Interviewer: The target is a response regulator receiver domain protein from Pelagibacterium luteolum: MIRVLYVEDESLLAISVEEVMESEGYRVQLAHDGDEGLELASSFNPQIIVTDYMMPRLDGLSMVRKLREAGVTVPVIVTTAVPEESLSPELQEQYDIYLGKPFTDAEIIDALRRFNVTV

The starting binder is a nanobody, numbered sequentially: EVQLVESGGGLVQPGGSLRLSCAASGRTFSILTVGWFRQAPGQEREFVALIRWSSGRADYSDSAKGRFTISRDNAKNTVYLQMNSLKPEDTGVYFCAAISSGNLGEFYWGQGTQVTVSS

The two are predicted to dock like this:
């Protein structure tokens, strides 16, 4: 199973999207904030990260930058209601796929499938 | 689209019980998850419990564990929240929320039902 770390602080959304990904055969680990995401990135060893952007204390793209600085190179999907054109070029360097909220189950699965990840 | 109507709120003494109902209508076949949130005056809306529409598996906030039970009757398109051992801090407006497979990141909300726990 491909391992996905999903970082999302809203419980209803987090559980719903986790279920969508698991139904398609992904192994999902939830993190409910950026600090938990940092911790779980090392212990879960994800092959893909899906993260919300706007979260309190440590936002999702700052979390990714810290992971990159620590040598983590896994592909990243950012999910956010913030328009992509509003993100600075520096922020846009932190993710590989932008997925605007709201999104469909098909859209998140299509985004995951775009990465050439081997089991 | 999905519409949600809450009922069952009221005034109850500490230690008492209430059962809230959330009746869903519209495109109910697309519902993934239904949850209960509550909001006390001057406070942010907080998660209480959720249930997965298809499996019936539930999750609870720390404050709800052991006292509240979420359940569903899919034949009636209705979710229940059984609240036992009620405390004054449980006072607030209780909202039902749903998320559908075609619109992840956007919630359908009910109008809310008032629960007041007071001696």

How does it sit?

Designer: Its CDR loops and framework residues Phe37 and Phe47 gather around the target helix carrying Leu12 and Ser16. CDR3 also reaches the target's Pro102 to Asp105. All structures and verdicts here come from computation, not measured affinities.

Interviewer: The first trial swaps Gly35 to Arg and Glu106 to Leu. The glycine grazes target Leu12, and the glutamate rests on target Pro102. Would that improve the binder?

Designer: Probably not; it looks far worse, with no reliable pose. Arginine may be too large there, but either swap could be responsible. The starting design remains the parent, our best so far.

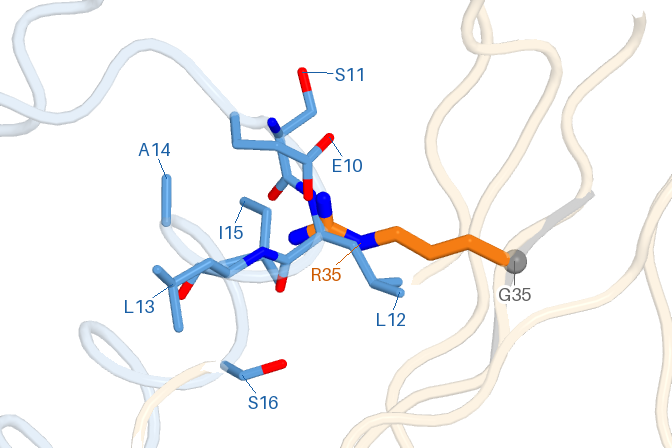
Gly35 to Arg near target Leu12, overlaid on the parent's pose, with the old side chain gray, the new orange and target residues blue. The close-ups each come from a single predicted structure, whose polar contacts are dashed; the text follows the consensus of the predictions, so the two can differ.

Interviewer: Thr33 touches target Leu12 and hydrogen-bonds to Ser16, while Asn103 meets target Pro102. What would you expect from Thr33 to Lys with Asn103 to Val?

Designer: Much weaker binding, likely. No dependable pose emerges. A long, charged lysine may not fit threonine's place, though the valine clouds the cause.

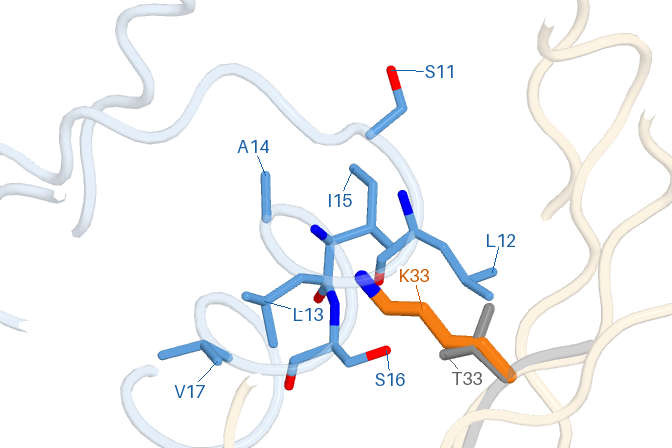
Thr33 to Lys near target Leu12 and Ser16, overlaid on the parent's pose.

Interviewer: Leu32 brushes target Ser16 and Val20. Is Leu32 to Ile, with Gly35 to Leu, favourable?

Designer: Unfavourable, by prediction. Ile32 contacts target Ser16, Glu19 and Val20, and Leu35 reaches target Leu12. But the binder's Thr33 and Leu50 lose Leu12, so the added bulk may displace existing packing.

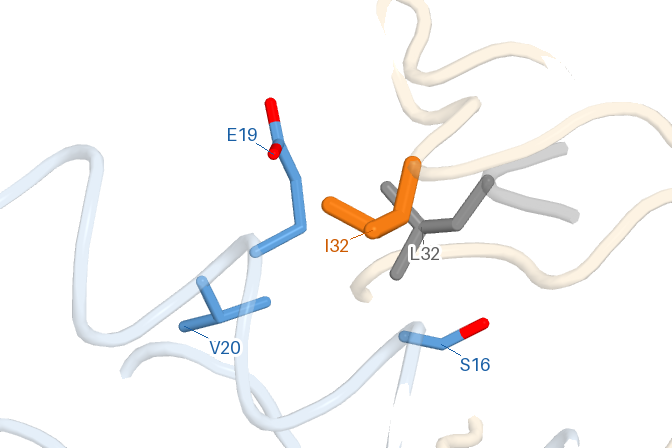
Leu32 to Ile beside target Ser16, Glu19 and Val20.

Interviewer: Ser54 has no lasting target contact, and Gly105 skims target Leu13 and Pro102. Would Ser54 to Gly with Gly105 to Asn bind less well than the parent?

Designer: Yes, far less well in the prediction, which finds no trustworthy pose. I suspect the position nearer the target, 105, but neither swap is isolated.

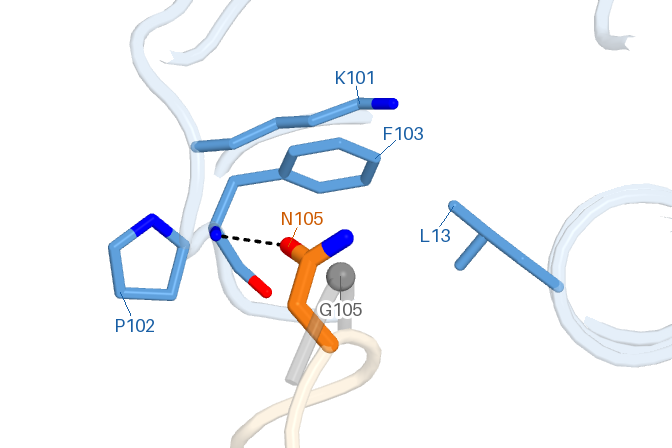
Gly105 to Asn near target Leu13 and Pro102.

Interviewer: Gly102 grazes target Phe103 and Thr104. Leu104 lies against target Val17, Phe103 and Asp105, sharing a backbone hydrogen bond with Phe103. Does binding survive Gly102 to Glu with Leu104 to Asn?

Designer: No, it is predicted to weaken sharply, and the pose becomes uncertain. Putting a polar group against that greasy patch is a plausible cause.

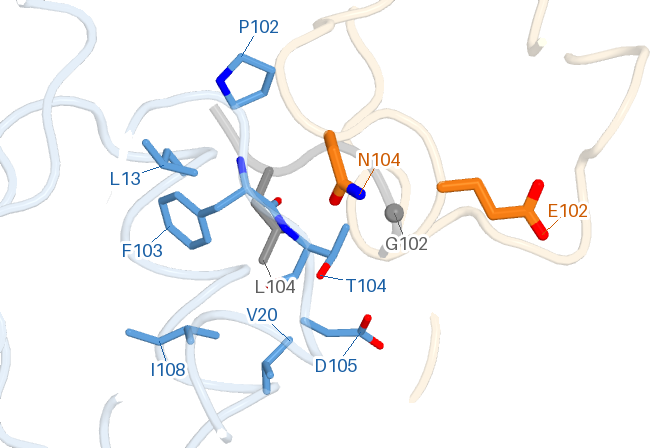
Leu104 to Asn and Gly102 to Glu near target Phe103 and Thr104, overlaid on the parent's pose.

Interviewer: Ser101 makes a backbone hydrogen bond with target Asp105. Would Ser101 to Arg make the binder better?

Designer: Probably, yes. Arginine keeps that bond, lies along the aspartate and forms a salt bridge with it. That charge pairing likely explains the gain. This becomes the parent.

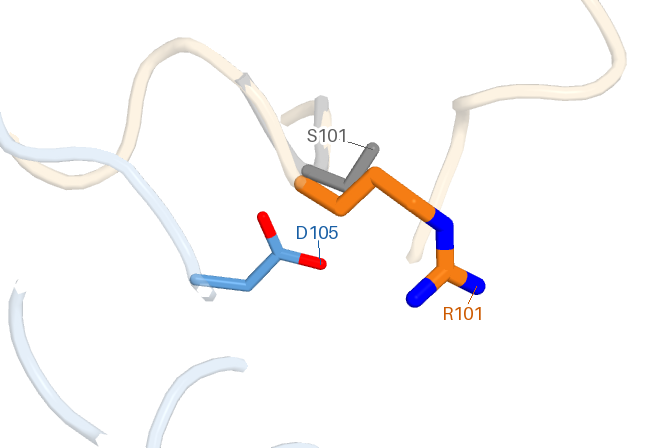
Ser101 to Arg beside target Asp105.

Interviewer: What would you expect from Thr33 to Pro, at the residue bonded to target Ser16?

Designer: Expect much weaker binding, with no convincing pose. Proline lacks threonine's hydroxyl and backbone NH, so it may both cost the hydrogen bond and distort the strand.

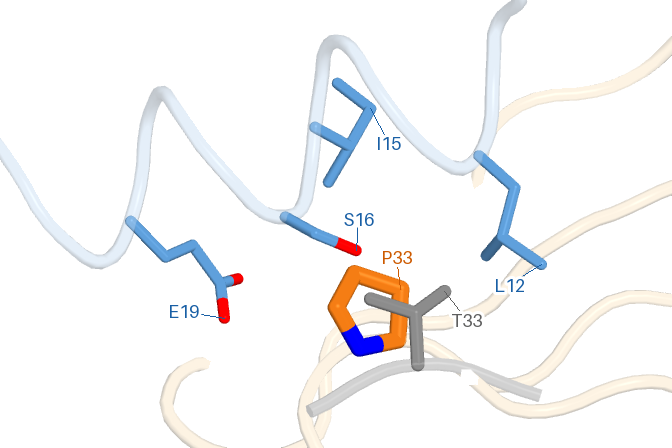
Thr33 to Pro near target Leu12 and Ser16.

Interviewer: Leu104 still sits against target Val17 and Phe103. Is Leu104 to Gln alone favourable?

Designer: Strongly unfavourable in the model, which cannot place the binder reliably. Glutamine is close to leucine in size but polar, suggesting that this patch needs a hydrophobic partner.

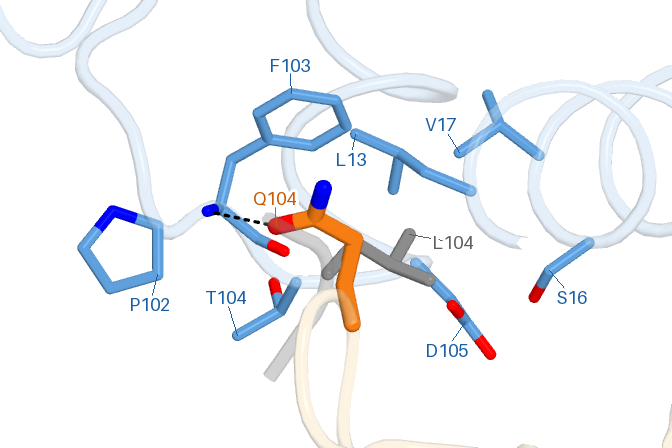
Leu104 to Gln near target Val17 and Phe103.

Interviewer: Take Thr33 to Val, at target Leu12 and Ser16, with Gly105 to Phe, just touching target Leu13 and Pro102. Would that bind less well?

Designer: Yes, predictably so in the computed comparison. Val33 keeps its packing but cannot hydrogen-bond to target Ser16. Phe105 spreads across target Leu13 and Lys101 to Phe103, while the binder's Arg101 loses its backbone bond and Leu104 leaves target Val17. Those losses may outweigh the new contacts.

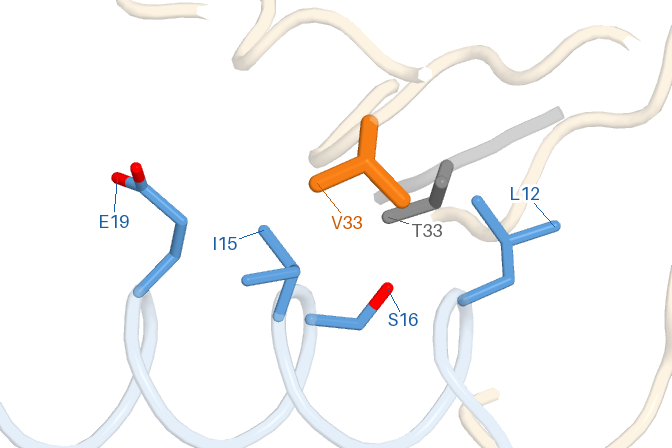
Thr33 to Val beside target Leu12, Ile15 and Ser16.

Interviewer: Asn103 now only brushes target Pro102 and Phe103. Does binding survive Asn103 to Trp?

Designer: Yes, it is predicted to stay about the same. Tryptophan covers target Pro102 to Thr104, but the backbone bond to target Asp105 passes from the binder's Arg101 to Gly102. It looks like an even trade, and the parent stays.

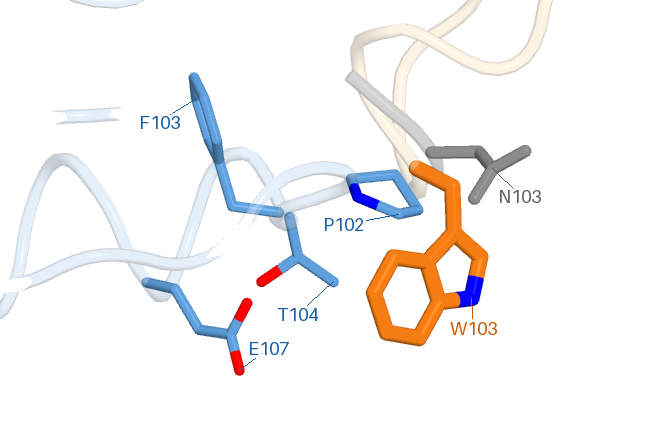
Asn103 to Trp beside target Pro102, Phe103 and Thr104.

Interviewer: Leu32 now nestles against target Ser16 and Val20. Would Leu32 to Ala be an improvement?

Designer: Probably not; it looks far worse. Alanine only skims target Ser16 and Glu19 and seems too short to reach Val20. The binder's Arg52 gains a salt bridge to Glu19, apparently without compensating.

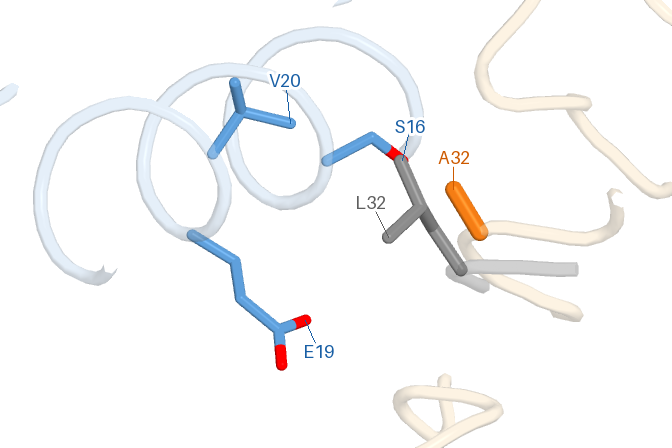
Leu32 to Ala near target Ser16, Glu19 and Val20.

Interviewer: Asp59 grazes target Ile15. What about Asp59 to Gly with Leu104 to Phe, at target Val17 and Phe103?

Designer: Expect much weaker binding. Phenylalanine keeps the backbone bond and touches more of the target, including Val20, which the binder's Leu32 loses. The ring may crowd the site, though removing Asp59 could also matter.

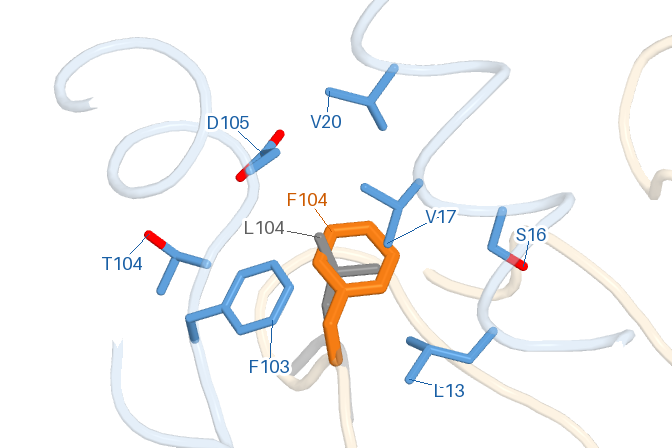
Leu104 to Phe among target Val17, Val20 and Phe103.

Interviewer: Val34 and Gly35 both make only glancing contact with target Leu12. Are Val34 to Ile and Gly35 to Asn favourable together?

Designer: Very unfavourable, as modelled, with no settled pose. Again a side chain at 35 accompanies a loss, hinting at limited room, but again it has a companion swap.

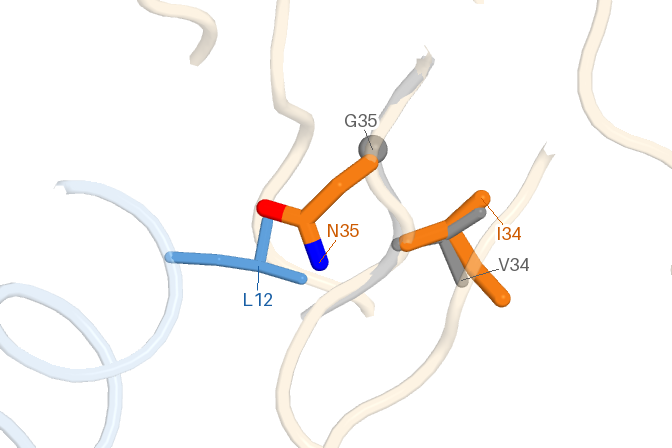
Gly35 to Asn and Val34 to Ile near target Leu12, overlaid on the parent's pose.

Interviewer: Ile99 presses against target Leu12, Leu13 and Ser16. Would Ile99 to Leu bind less well?

Designer: Yes, less well by prediction. Leucine touches the same residues, so the contacts don't explain it. Isoleucine's branching next to the backbone may suit the local shape better.

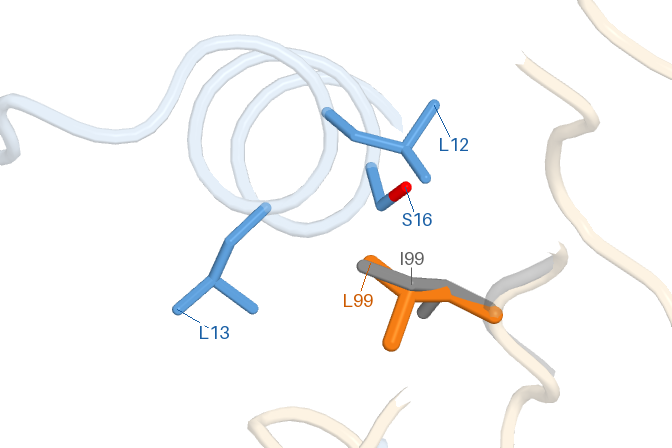
Ile99 to Leu beside target Leu12, Leu13 and Ser16.

Interviewer: Does binding survive Gly102 to Ser with Gly105 to Val? The first glycine skims target Phe103 and Thr104, the second target Leu13, Lys101 and Pro102.

Designer: No, it is expected to weaken greatly, and no credible pose appears. The loop may need glycine's flexibility or small size at one of these positions.

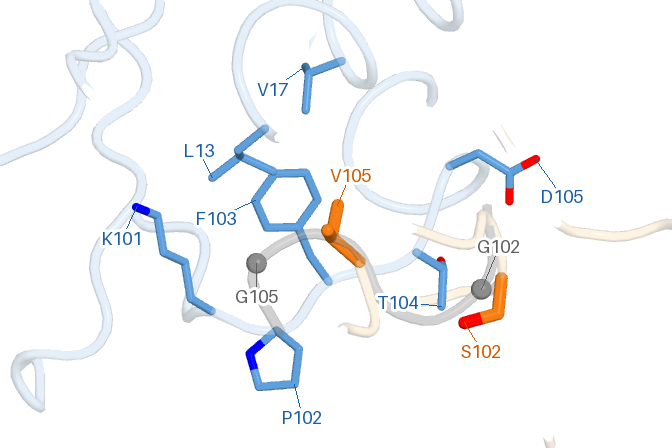
Gly105 to Val and Gly102 to Ser near target Pro102 and Phe103, overlaid on the parent's pose.

Interviewer: Would Gly35 to Leu, beside target Leu12, help when combined with Arg101 to Asn, at the salt bridge to target Asp105?

Designer: Probably not; it looks far worse. The pose shifts, Asn101 hardly reaches target Asp105, and Leu35 only brushes target Ile15. The binder's Thr33 trades its bond with target Ser16 for Glu19. Lost charge and added bulk could both contribute.

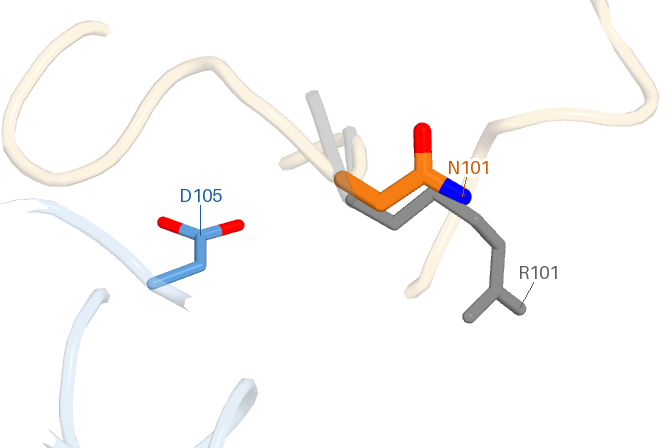
Arg101 to Asn near target Asp105, with the old binder laid onto the new pose.

Interviewer: What would you expect from Leu32 to Tyr, at target Ser16 and Val20?

Designer: Much weaker binding, likely. Tyrosine makes no sustained target contact. Taken with the alanine result, this suggests the spot suits a medium-sized aliphatic side chain.

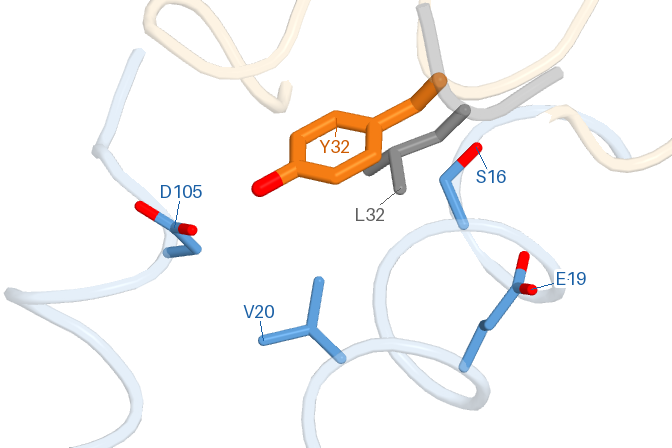
Leu32 to Tyr near target Ser16 and Val20.

Interviewer: Phe107 rests on target Glu10 and Leu12, and Asn103 grazes target Pro102 and Phe103. Is Asn103 to Arg with Phe107 to Tyr favourable?

Designer: Favourable, by prediction. Tyr107 keeps target Leu12 and hydrogen-bonds to Glu10, while Arg103 settles against target Pro102. A hydroxyl suits that carboxylate, but either swap could supply the gain. Both enter the parent.

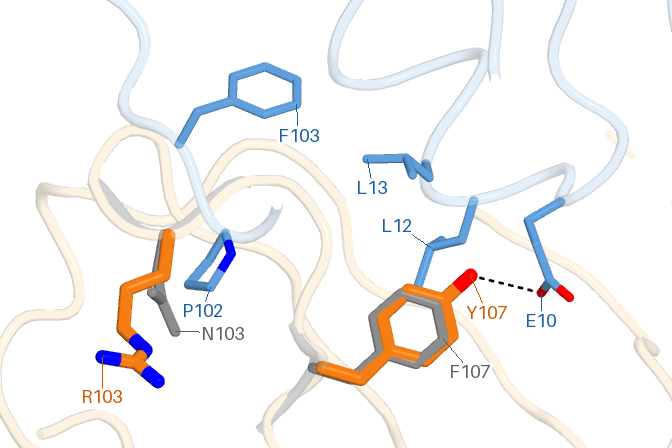
Phe107 to Tyr and Asn103 to Arg beside target Glu10, Leu12 and Pro102.

Interviewer: Would Ile99 to Val, at target Leu12, Leu13 and Ser16, with Gly102 to Asp, near target Phe103 and Thr104, bind less well?

Designer: No, it is predicted to bind better, and both swaps are kept. Their own contacts are essentially unchanged, but the binder's Thr33 gains a hydrogen bond to target Leu12's backbone, and Phe47 reaches that leucine. Valine, smaller yet still branched near the backbone, may let the helix sit closer, though the aspartate could share the credit.

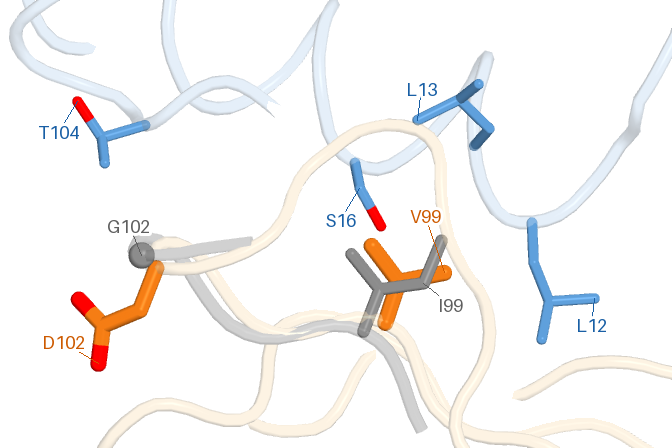
Ile99 to Val and Gly102 to Asp near target Leu12, Leu13, Ser16 and Thr104.

Interviewer: Which design is best overall?

Designer: That one, carrying Val99, Arg101, Asp102, Arg103 and Tyr107. It is predicted to be far better than the start, with a confidently modelled interface: EVQLVESGGGLVQPGGSLRLSCAASGRTFSILTVGWFRQAPGQEREFVALIRWSSGRADYSDSAKGRFTISRDNAKNTVYLQMNSLKPEDTGVYFCAAVSRDRLGEYYWGQGTQVTVSS

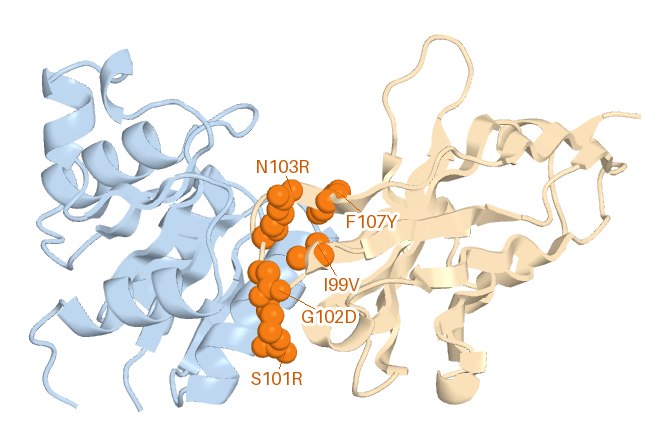
The final complex, target pale blue and binder pale orange, with side chains that differ from the start as orange spheres.

Interviewer: What does this target want from a binder?

Designer: The predictions favor a snug hydrophobic surround for target Leu12, supplied by the binder's Phe37, Phe47, Leu50, Val99 and Tyr107. They favor leucine at binder position 32, against target Ser16, and at 104, against target Val17 and Phe103. Polar partners complete the fit: Thr33 for target Ser16, Arg101 for target Asp105, Arg52 for target Glu19 and probably Tyr107 for target Glu10. Binder position 103 looks tolerant, and 102 need not be glycine.

They disfavor a polar residue at 104, proline at 33, leucine at 99, and a tiny or aromatic residue at 32. Keeping the binder's Gly35 and Gly105 looks safest, although that evidence comes only from paired swaps. Extra contact from a bigger side chain is a poor guide when it costs the packing and hydrogen bonds already in place.